# Editing a minibinder against NADH-quinone oxidoreductase subunit E

An arginine stood out on the target, NADH-quinone oxidoreductase subunit E: it reached from a helix to hydrogen-bond with the backbone of a 76-residue minibinder's tail. All structures and binding outcomes described here were computed, and none was measured.

Target sequence: MSDRNSTTKLLPLPLPEDRAGRMVLVAMRRMAAHGIRDAHAAMVMLDLFGARFRRPLVLLRAFMVEFARASQRSIKVAPCCSLRMTEDEGKLLDALRFAASEPALAEDLLARLSGSPCVCEPLSAAAVFGRALEEWELARV

Starting binder: SVERVGNLTDENGNPYVLYIYLDEDGEVVRRSLERRPDPNFDPDAPPDPDPDDPDGPFYWYRIRLRDSTLADILAV

Predicted complex (target, then binder):
């Protein structure tokens, strides 16, 4: 009865090209579906960041909670094994990526995603996580 | 050396501990998720359905995360 089997319409975006983006997406998908204490999400963050994983895990959890508190919309999240993304997932990842370097862009993405006029707290959390991810990427050789 | 992360759960709410094995340089050489007994655990309980998308395979993120505590965020 439902036309929802047309996955291309629901998942219009390809997965991120970078490994870190794909792994953060999996962690967010797990947390969105199962809560911020999800064991698989914690393991994914360990696999990405190595021994220094605790800080970025805590920061990602903080973002997920702050966004959930700010949002007036339900956010469409695909199963963690999906090979494509929803538009909502794309905005979440872009907000995390750009919150530190282009906060006006990230604020606009979060506002549209949340349906809320006030996203300062999730934006701040996104910026701190984004800086942590960038610092980790620069420390790699 | 061995480090532990507690207060973790799977999709059914079962408790887990993440064990992290480090070499002498502090690099992760192995990790293992281990299920822990939960006095409220029912191994026969069905998984909770997604109340926001009963027709799945997609999950509509419900804003149930807003009830998370600071302790939940910091539990590592």
């Amino acid at each position: 009865m439902s036309d929802r089997n047309s996955t291309t319409k629901l998942l219009p975006l390809p997965l991120p090209e970078d490994r870190a983006g794909r792994m953060v997406l999996v962690a967010m998908r797990r947390m969105a579906a199962h809560g911020i204490r999800d064991a698989h999400a914690a393991m994914v963050m360990l696999d990405l960041f190595g021994a220094r994983f605790r800080r970025p895990l805590v920061l990602l959890r903080a973002f997920m909670v702050e966004f959930a508190r700010a949002s007036q919309r339900s956010i469409k999240v695909a199963p963690c094994c999906s090979l494509r993304m929803t538009e909502d997932e794309g905005k979440l990842l872009d907000a995390l990526r750009f919150a530190a370097s282009e906060p006006a862009l990230a604020e606009d993405l979060l506002a549209r995603l949340s349906g809320s006029p006030c996203v300062c707290e999730p934006l701040s959390a996104a910026a701190v996580f984004g800086r942590a991810l960038e610092e980790w990427e620069l420390a790699r050789v | 050396s061995v480090e532990r992360v507690g207060n973790l759960t799977d999709e059914n709410g079962n408790p887990y501990v993440l064990y992290i094995y480090l070499d002498e340089d502090g690099e992760v050489v192995r990790r293992s998720l281990e299920r822990r007994p939960d006095p409220n655990f029912d191994p026969d309980a069905p998984p909770d359905p997604d109340p926001d998308d009963p027709d799945g395979p997609f999950y509509w993120y419900r804003i149930r995360l807003r009830d998370s505590t600071l302790a939940d965020i910091l539990a590592v």

That arginine was Arg61. The binder's strands covered a helical target surface running from Ala39 to Arg54, while a long binder loop passed target Ala68, Ile75 and Pro79. Each variant made two edits to the incumbent, the best binder so far, and was compared with it. Edits were carried forward only where stated.

## Leu8Pro and Asp53Leu

Leu8, on the binder's second strand, rested against target Ala39 and Ala42; loop residue Asp53 had no lasting contact. Predicted binding was weaker, and the variant could not be placed reliably. Proline lacks a backbone NH and may have distorted the strand, although neither edit was isolated.

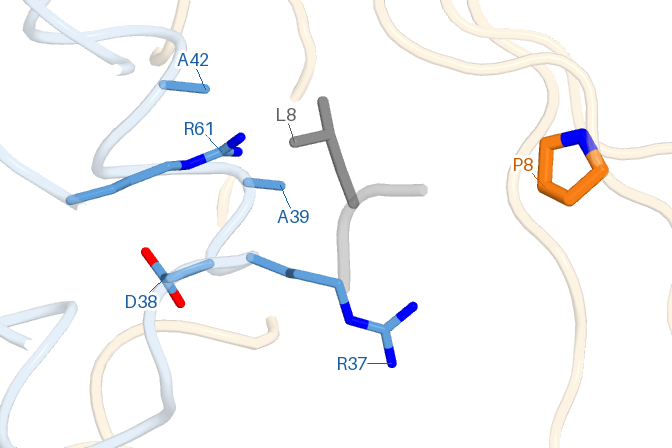
Leu8Pro laid onto the earlier pose, with the old side chain gray, the new one orange, and target residues including Ala39 and Ala42 blue. Only one of the repeated predictions is pictured each time, with dashes for its possible hydrogen bonds; only those that persist from model to model count as bonds in the text.

## Asp10Leu and Tyr59Phe

Asp10, on the second strand, grazed target Asp38. Loop residue Tyr59 touched target Ala33 and Pro79 and paired backbones with Val77. The variant underperformed in silico and had no dependable pose. Both edits removed polar groups, but which loss mattered was unclear.

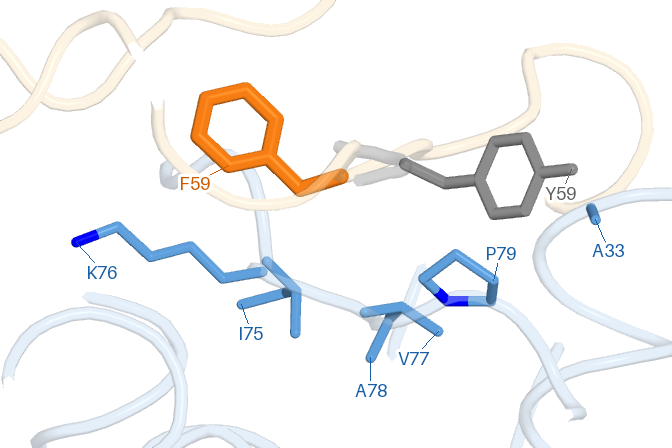
Tyr59Phe beside target Ala33, Val77 and Pro79.

## Thr9Asn and Phe58Trp

Thr9, on the second strand, made backbone hydrogen bonds with target Arg37 and Ala39; loop residue Phe58 met target Leu10, Leu11 and Ala78. The pair was predicted to be harmless but no improvement, so the incumbent stayed. Asn9 kept the backbone bonds, which do not involve the side chain. Trp58 spread over target Leu11, Val77, Ala78, Pro79 and Thr86, suggesting that broader aromatic contact here bought little.

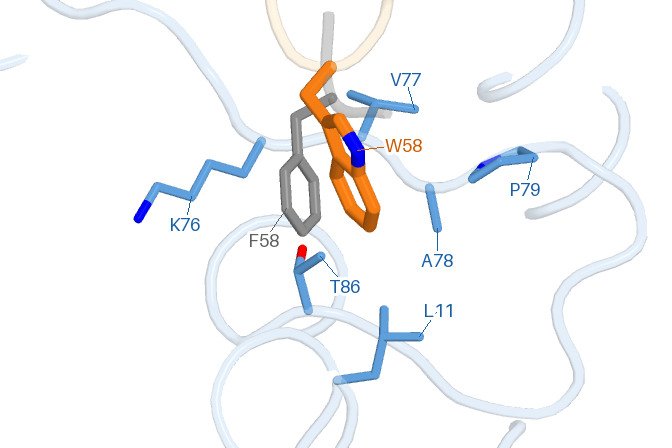
Phe58Trp near target Leu11, Pro79 and Thr86, with the old binder laid onto the new pose.

## Val28Ser and Ile73Val

Loop residue Val28 covered target Gly50 and Ala51. Ile73, in the binder's helix, lay against target Arg61, Ala62 and Val65. The variant came out behind in the prediction, with its placement uncertain. Each edit trimmed nonpolar surface, so either could have loosened the packing.

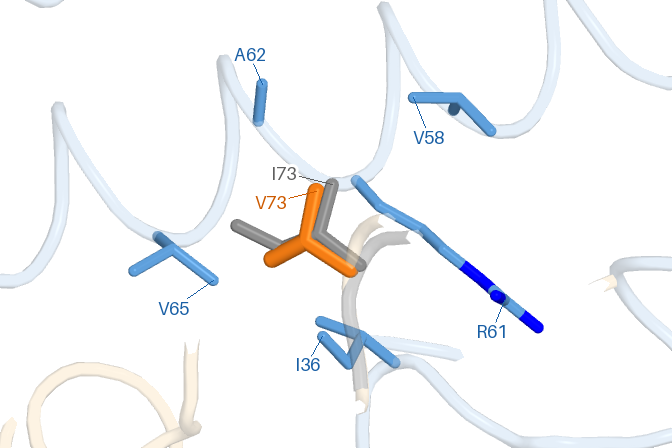
Ile73Val among target Arg61, Ala62 and Val65.

## Asn7His and Tyr59Asp

Both positions lay in loops: Asn7 brushed target Arg37, and Tyr59 engaged target Ala33, Val77 and Pro79. Predicted binding was stronger, and both edits entered the incumbent. His7 still only brushed Arg37, while Asp59 lightly met target Ser74 and Lys76. Binder Arg64 gained contact with target His34, and binder Leu65 left target Ile36. An acid near the lysine, or a resettled loop, may have helped, but neither edit could be credited alone.

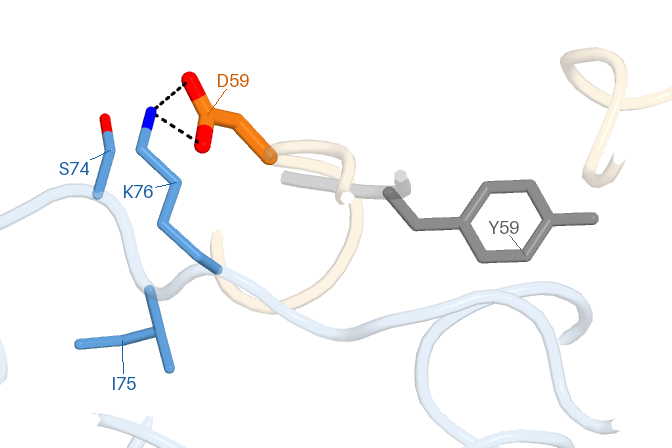
Tyr59Asp near target Ser74, Ile75 and Lys76, with the old binder laid onto the new pose.

## Ile20Met and Arg64Met

Ile20, on the third strand, pressed against target Leu46 and Phe53. Loop residue Arg64 touched target His34 and hydrogen-bonded to the backbone of Ala33. The edits were expected to reduce affinity, and no clear pose emerged. Methionine is more flexible than isoleucine and cannot donate arginine's hydrogen bond; either difference might have been costly.

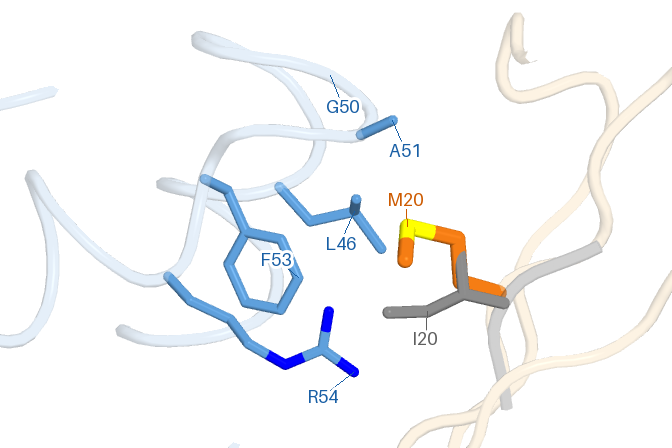
Ile20Met beside target Leu46 and Phe53.

## Arg31Ser and Val76Arg

Arg31, on the fourth strand, lay across target Met43 and Leu46 and formed a salt bridge with Asp47. Terminal Val76 met target Arg54, Leu57 and Val58. Predicted binding was much weaker, without a trustworthy pose. Serine probably forfeited the bridge, while the new arginine may have been repelled by target Arg54.

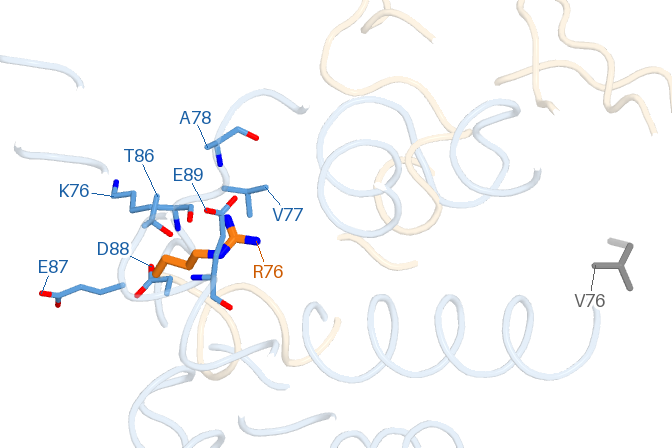
Val76Arg laid onto the earlier pose, with target Thr86, Glu87, Asp88 and Glu89.

## Asp55Ser and Asp72Val

Loop residue Asp55 had no regular partner. Helical Asp72 touched target Ile36, formed a salt bridge with Arg37 and bonded through its backbone to Arg61. The pair was predicted to be harmful. Neither new residue held a contact, the binder shifted, and its Tyr61 lost contacts with target Met64, Ala68 and Ile75. Removing the acid at 72 plausibly released an anchor.

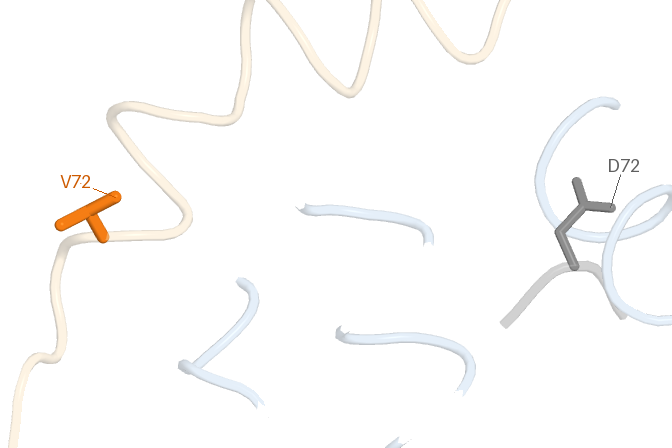
Asp72Val, with the old binder laid onto the new pose.

## Glu3Asp and Leu8Val

Glu3, on the first strand, formed a salt bridge with target Arg54, and Leu8 covered target Ala39 and Ala42. This variant fell far behind in the prediction and found no convincing pose. Both side chains were shortened, so either might have lost the reach it needed.

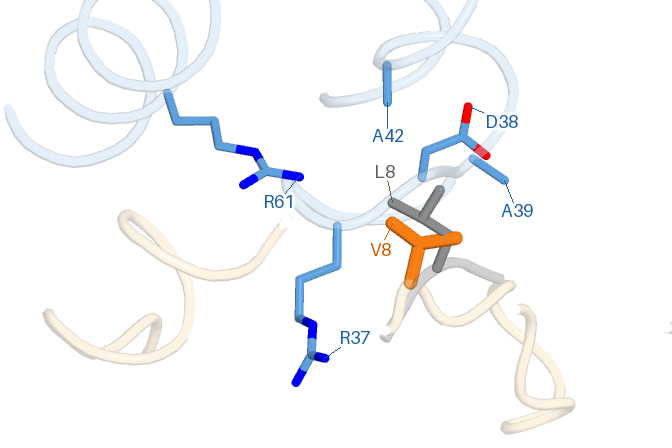
Leu8Val facing target Ala39 and Ala42.

## Glu11Asp and Asp72Glu

Loop residue Glu11 paired with target Arg30 and leaned on His34; helical Asp72 paired with target Arg37. The variant underperformed badly in silico, leaving its geometry unresolved. Since both charges were preserved, side-chain length probably mattered at one or both positions.

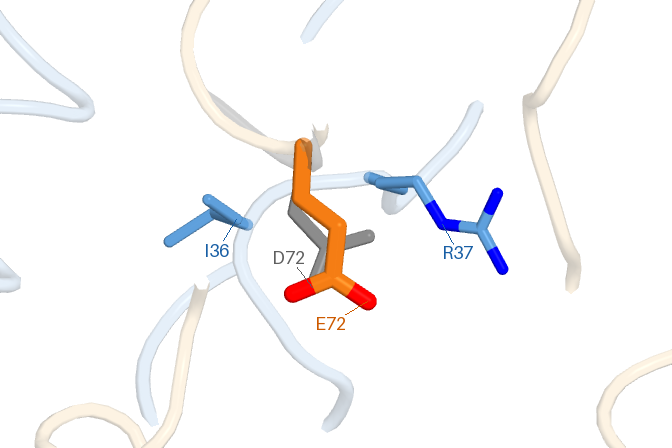
Asp72Glu beside target Ile36 and Arg37.

## Tyr16Met and Phe58Ser

Tyr16, on the third strand, touched target Ala39, and loop residue Phe58 by now rested on target Pro79. The edits were expected to enhance affinity greatly, and both were carried forward. Met16 kept the alanine contact, Ser58 skimmed target Ile75, Lys76 and Val77, and binder Tyr61 lost its hydrogen bond to target Met64. These contacts did not explain so large a gain. Shedding an aromatic ring at either position may have eased the fit.

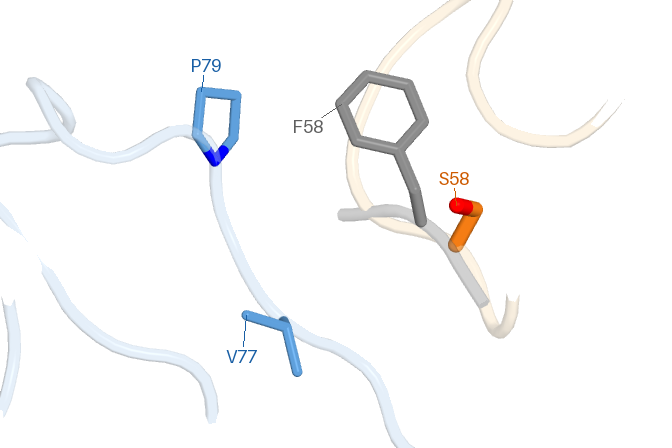
Phe58Ser beside target Val77 and Pro79.

## Glu3Asp and Tyr61Asn

Glu3 still paired with target Arg54, while loop residue Tyr61 only grazed target Ala32. The variant outperformed the incumbent in silico and replaced it. Asp3 kept the salt bridge, and Asn61 brushed target Ala68. The backbones of binder Arg4 and His7 gained hydrogen bonds to target Arg54 and Arg37, respectively, and binder Trp60 settled against Ala68. The benefit seemed to come through these neighbours. Tolerance of Asp3 here also cast suspicion on Leu8Val in the earlier pairing.

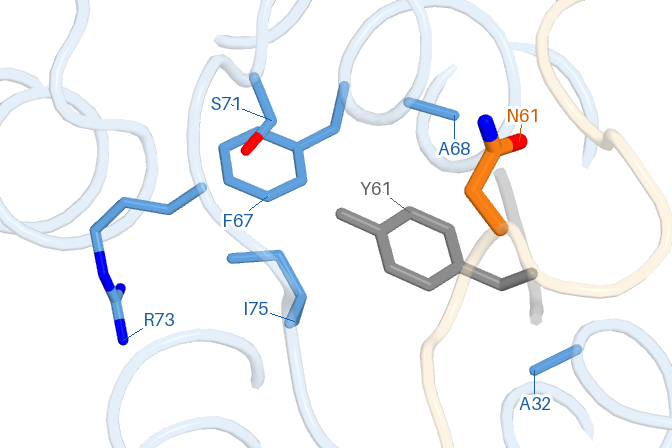
Tyr61Asn among target Ala32, Ala68 and Ile75.

## Arg4Gln and Leu8Gly

Arg4, on the first strand, bonded through its backbone to target Arg54; Leu8 lay over target Ala39 and Ala42. Predicted binding weakened sharply, and no reliable pose remained. Glutamine could in principle keep a backbone bond, making loss of the leucine side chain the likelier cause.

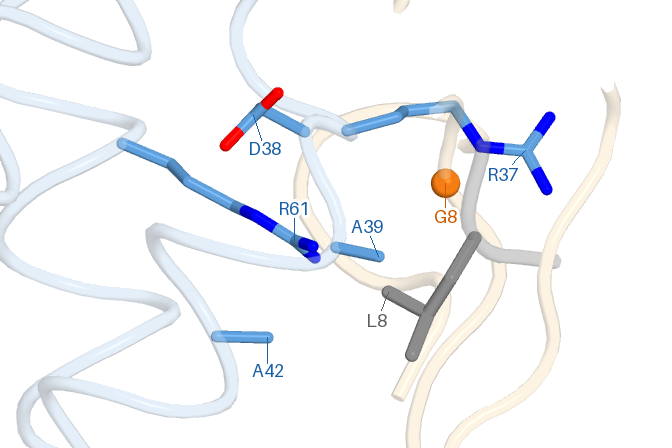
Leu8Gly opposite target Ala39 and Ala42.

## Val5Asp and Glu11Ser

Val5, on the first strand, met target Phe53, and Glu11 now touched only target His34. The pair was predicted to be very harmful, with no settled placement. A carboxylate is a poor partner for a phenyl ring's face, and serine may have fallen short of the histidine.

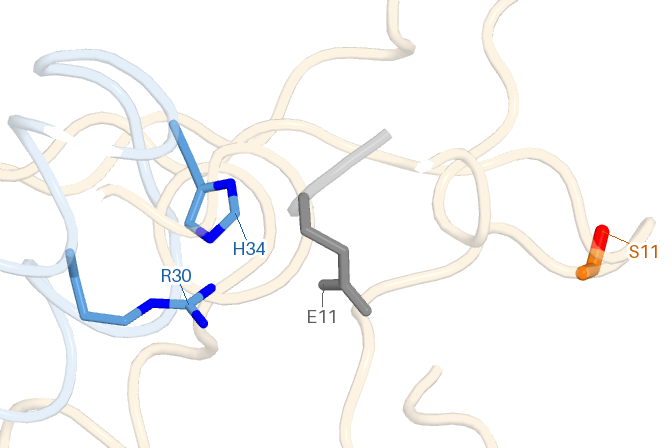
Glu11Ser laid onto the earlier pose, near target Arg30 and His34.

## Asn61Tyr and Ser68Asp

In the binder's long loop, Asn61 grazed target Ala68, while Ser68 nestled against target Ile36 and Val65 and bonded through its backbone to Arg69. The variant came out far behind in the prediction. The pose moved: Asp68 held no contact, Tyr61 brushed target Val58, and binder Pro57 left target Leu10, Leu11 and Thr86. Charge on a nonpolar patch was a plausible cause, though restoring the tyrosine may have contributed.

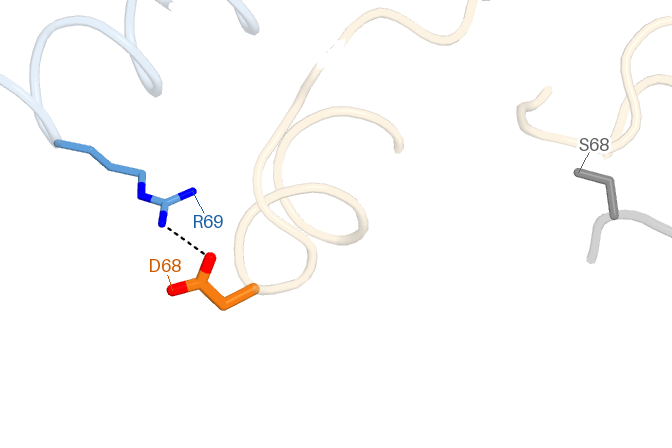
Ser68Asp near target Arg69, with the old binder laid onto the new pose.

## Leu8Gly and Asp25Asn

Leu8 sat on target Ala39 and Ala42, whereas loop residue Asp25 had no persistent contact. A large drop in affinity was predicted, and the pose was uncertain. With so mild a companion edit, the result again implicated the leucine, whose bulk probably filled the space above the small alanines.

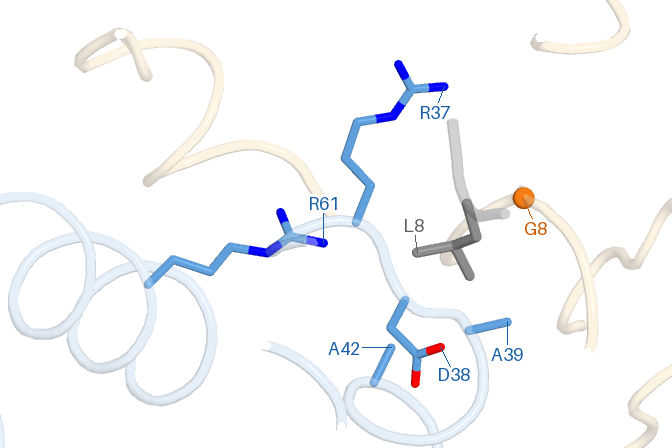
Leu8Gly laid onto the earlier pose, by target Ala39 and Ala42.

## Gly6Leu and Leu8Gly

These edits moved a leucine from strand position 8, over target Ala39 and Ala42, to a loop position with no stable contact. Predicted binding was far weaker. Leu6 reached target Ala42 and Phe53, and binder Ala75 gained target Arg37, but Gly8 made only glancing contacts. Binder Asp3 and Arg4 lost target Arg54, and binder Val5 lost Phe53. The relocated leucine apparently disturbed the first strand without replacing the original packing.

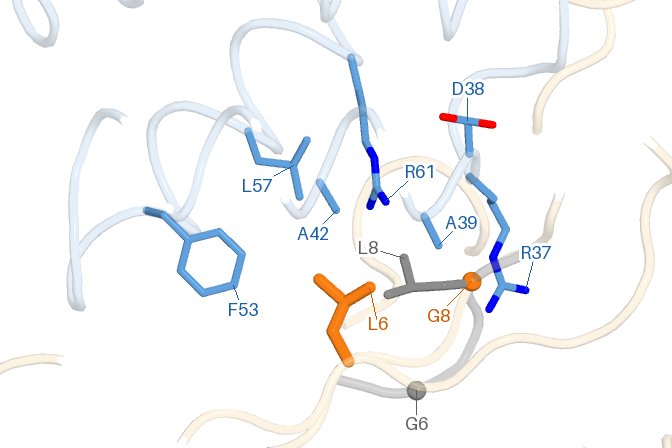
Leu8Gly and Gly6Leu with target Ala39, Ala42 and Phe53.

## Glu11Asn and Met16Tyr

Loop residue Glu11 leaned on target His34, and strand residue Met16 on target Ala39. In silico, the variant underperformed by a wide margin. Both new residues kept those partners, so the contacts offered no explanation. The lost charge, the restored ring or both could have been responsible.

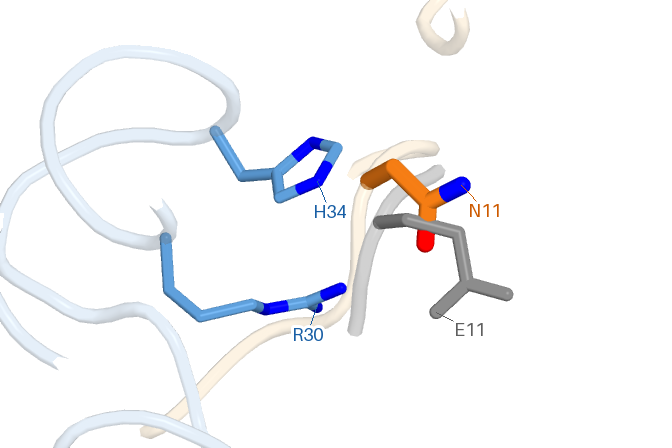
Glu11Asn beside target Arg30 and His34.

## Ile63Asp and Ser68Trp

In the long loop, Ile63 covered target Ala32, Ala33 and His34, and Ser68 met target Ile36, Val65 and Arg69. The edits were expected to reduce affinity. Trp68 kept serine's contacts and added target Arg37, but Asp63 disengaged. Binder His7 lost its bond to Arg37, while binder Trp60 lost its packing, and Arg66 its hydrogen bond, with target Ala68. Losing isoleucine's nonpolar contact probably hurt, although the bulky tryptophan might also have displaced the loop.

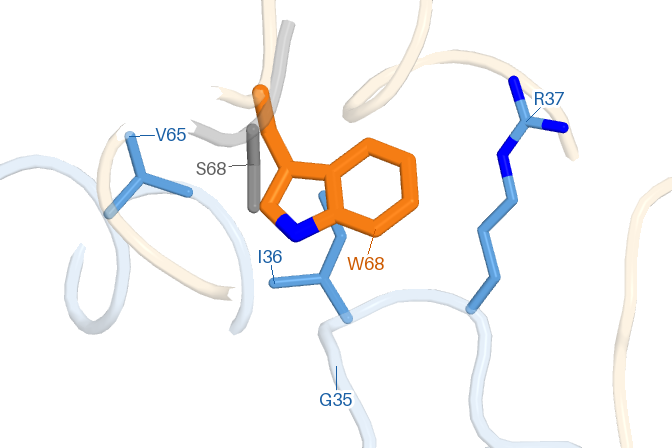
Ser68Trp among target Ile36, Arg37 and Val65.

## The resulting design

The best design overall carried Glu3Asp, Asn7His, Tyr16Met, Phe58Ser, Tyr59Asp and Tyr61Asn. Its predicted binding was far stronger than that of the starting binder, and its interface was modelled with confidence.

Final binder: SVDRVGHLTDENGNPMVLYIYLDEDGEVVRRSLERRPDPNFDPDAPPDPDPDDPDGPSDWNRIRLRDSTLADILAV

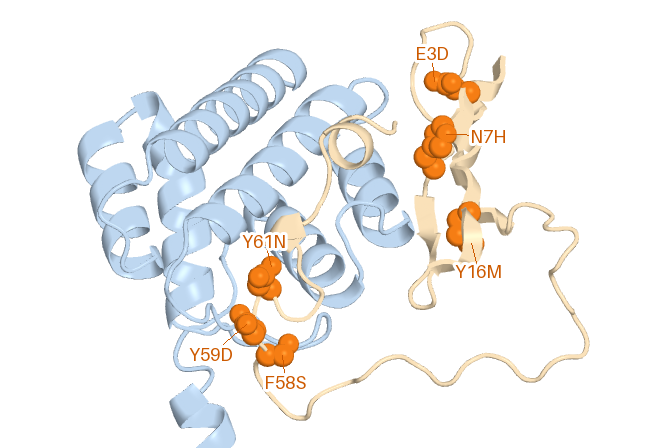
The final complex, with the target pale blue, the binder pale orange and side chains that differ from the start as orange spheres.

## What this target wanted from a binder

The predictions favored a nonpolar strand face over target Ala39, Ala42, Met43, Leu46 and Phe53, supplied by binder Val5, Leu8, Met16, Leu18, Ile20 and Leu33. Leu8 had the best support: every variant with proline, valine or glycine there fell behind, though each carried another edit. Around this face, binder Asp3 and Arg31 complemented target Arg54 and Asp47, and binder Thr9 contributed backbone bonds that asparagine could also make. Every variant that replaced binder Glu11 fared much worse.

In the binder's long loop, the favored designs had small polar residues at 58, 59 and 61 in place of aromatics. Much of the packing fell to Pro57, Ile63 and especially Trp60, which lay among target Met28, Met64, Ala68, Ile75, Val77 and Leu92. Toward the binder's end, the predictions favored keeping small, uncharged Ser68, the short acid Asp72 beside target Arg37, and nonpolar Ile73 and Val76, with the backbone presented to target Arg61.

As far as paired edits could show, the changes to avoid were putting charges at binder positions 5, 63, 68 and 76, shrinking the aliphatic anchors, and removing the salt bridges at 31 and 72.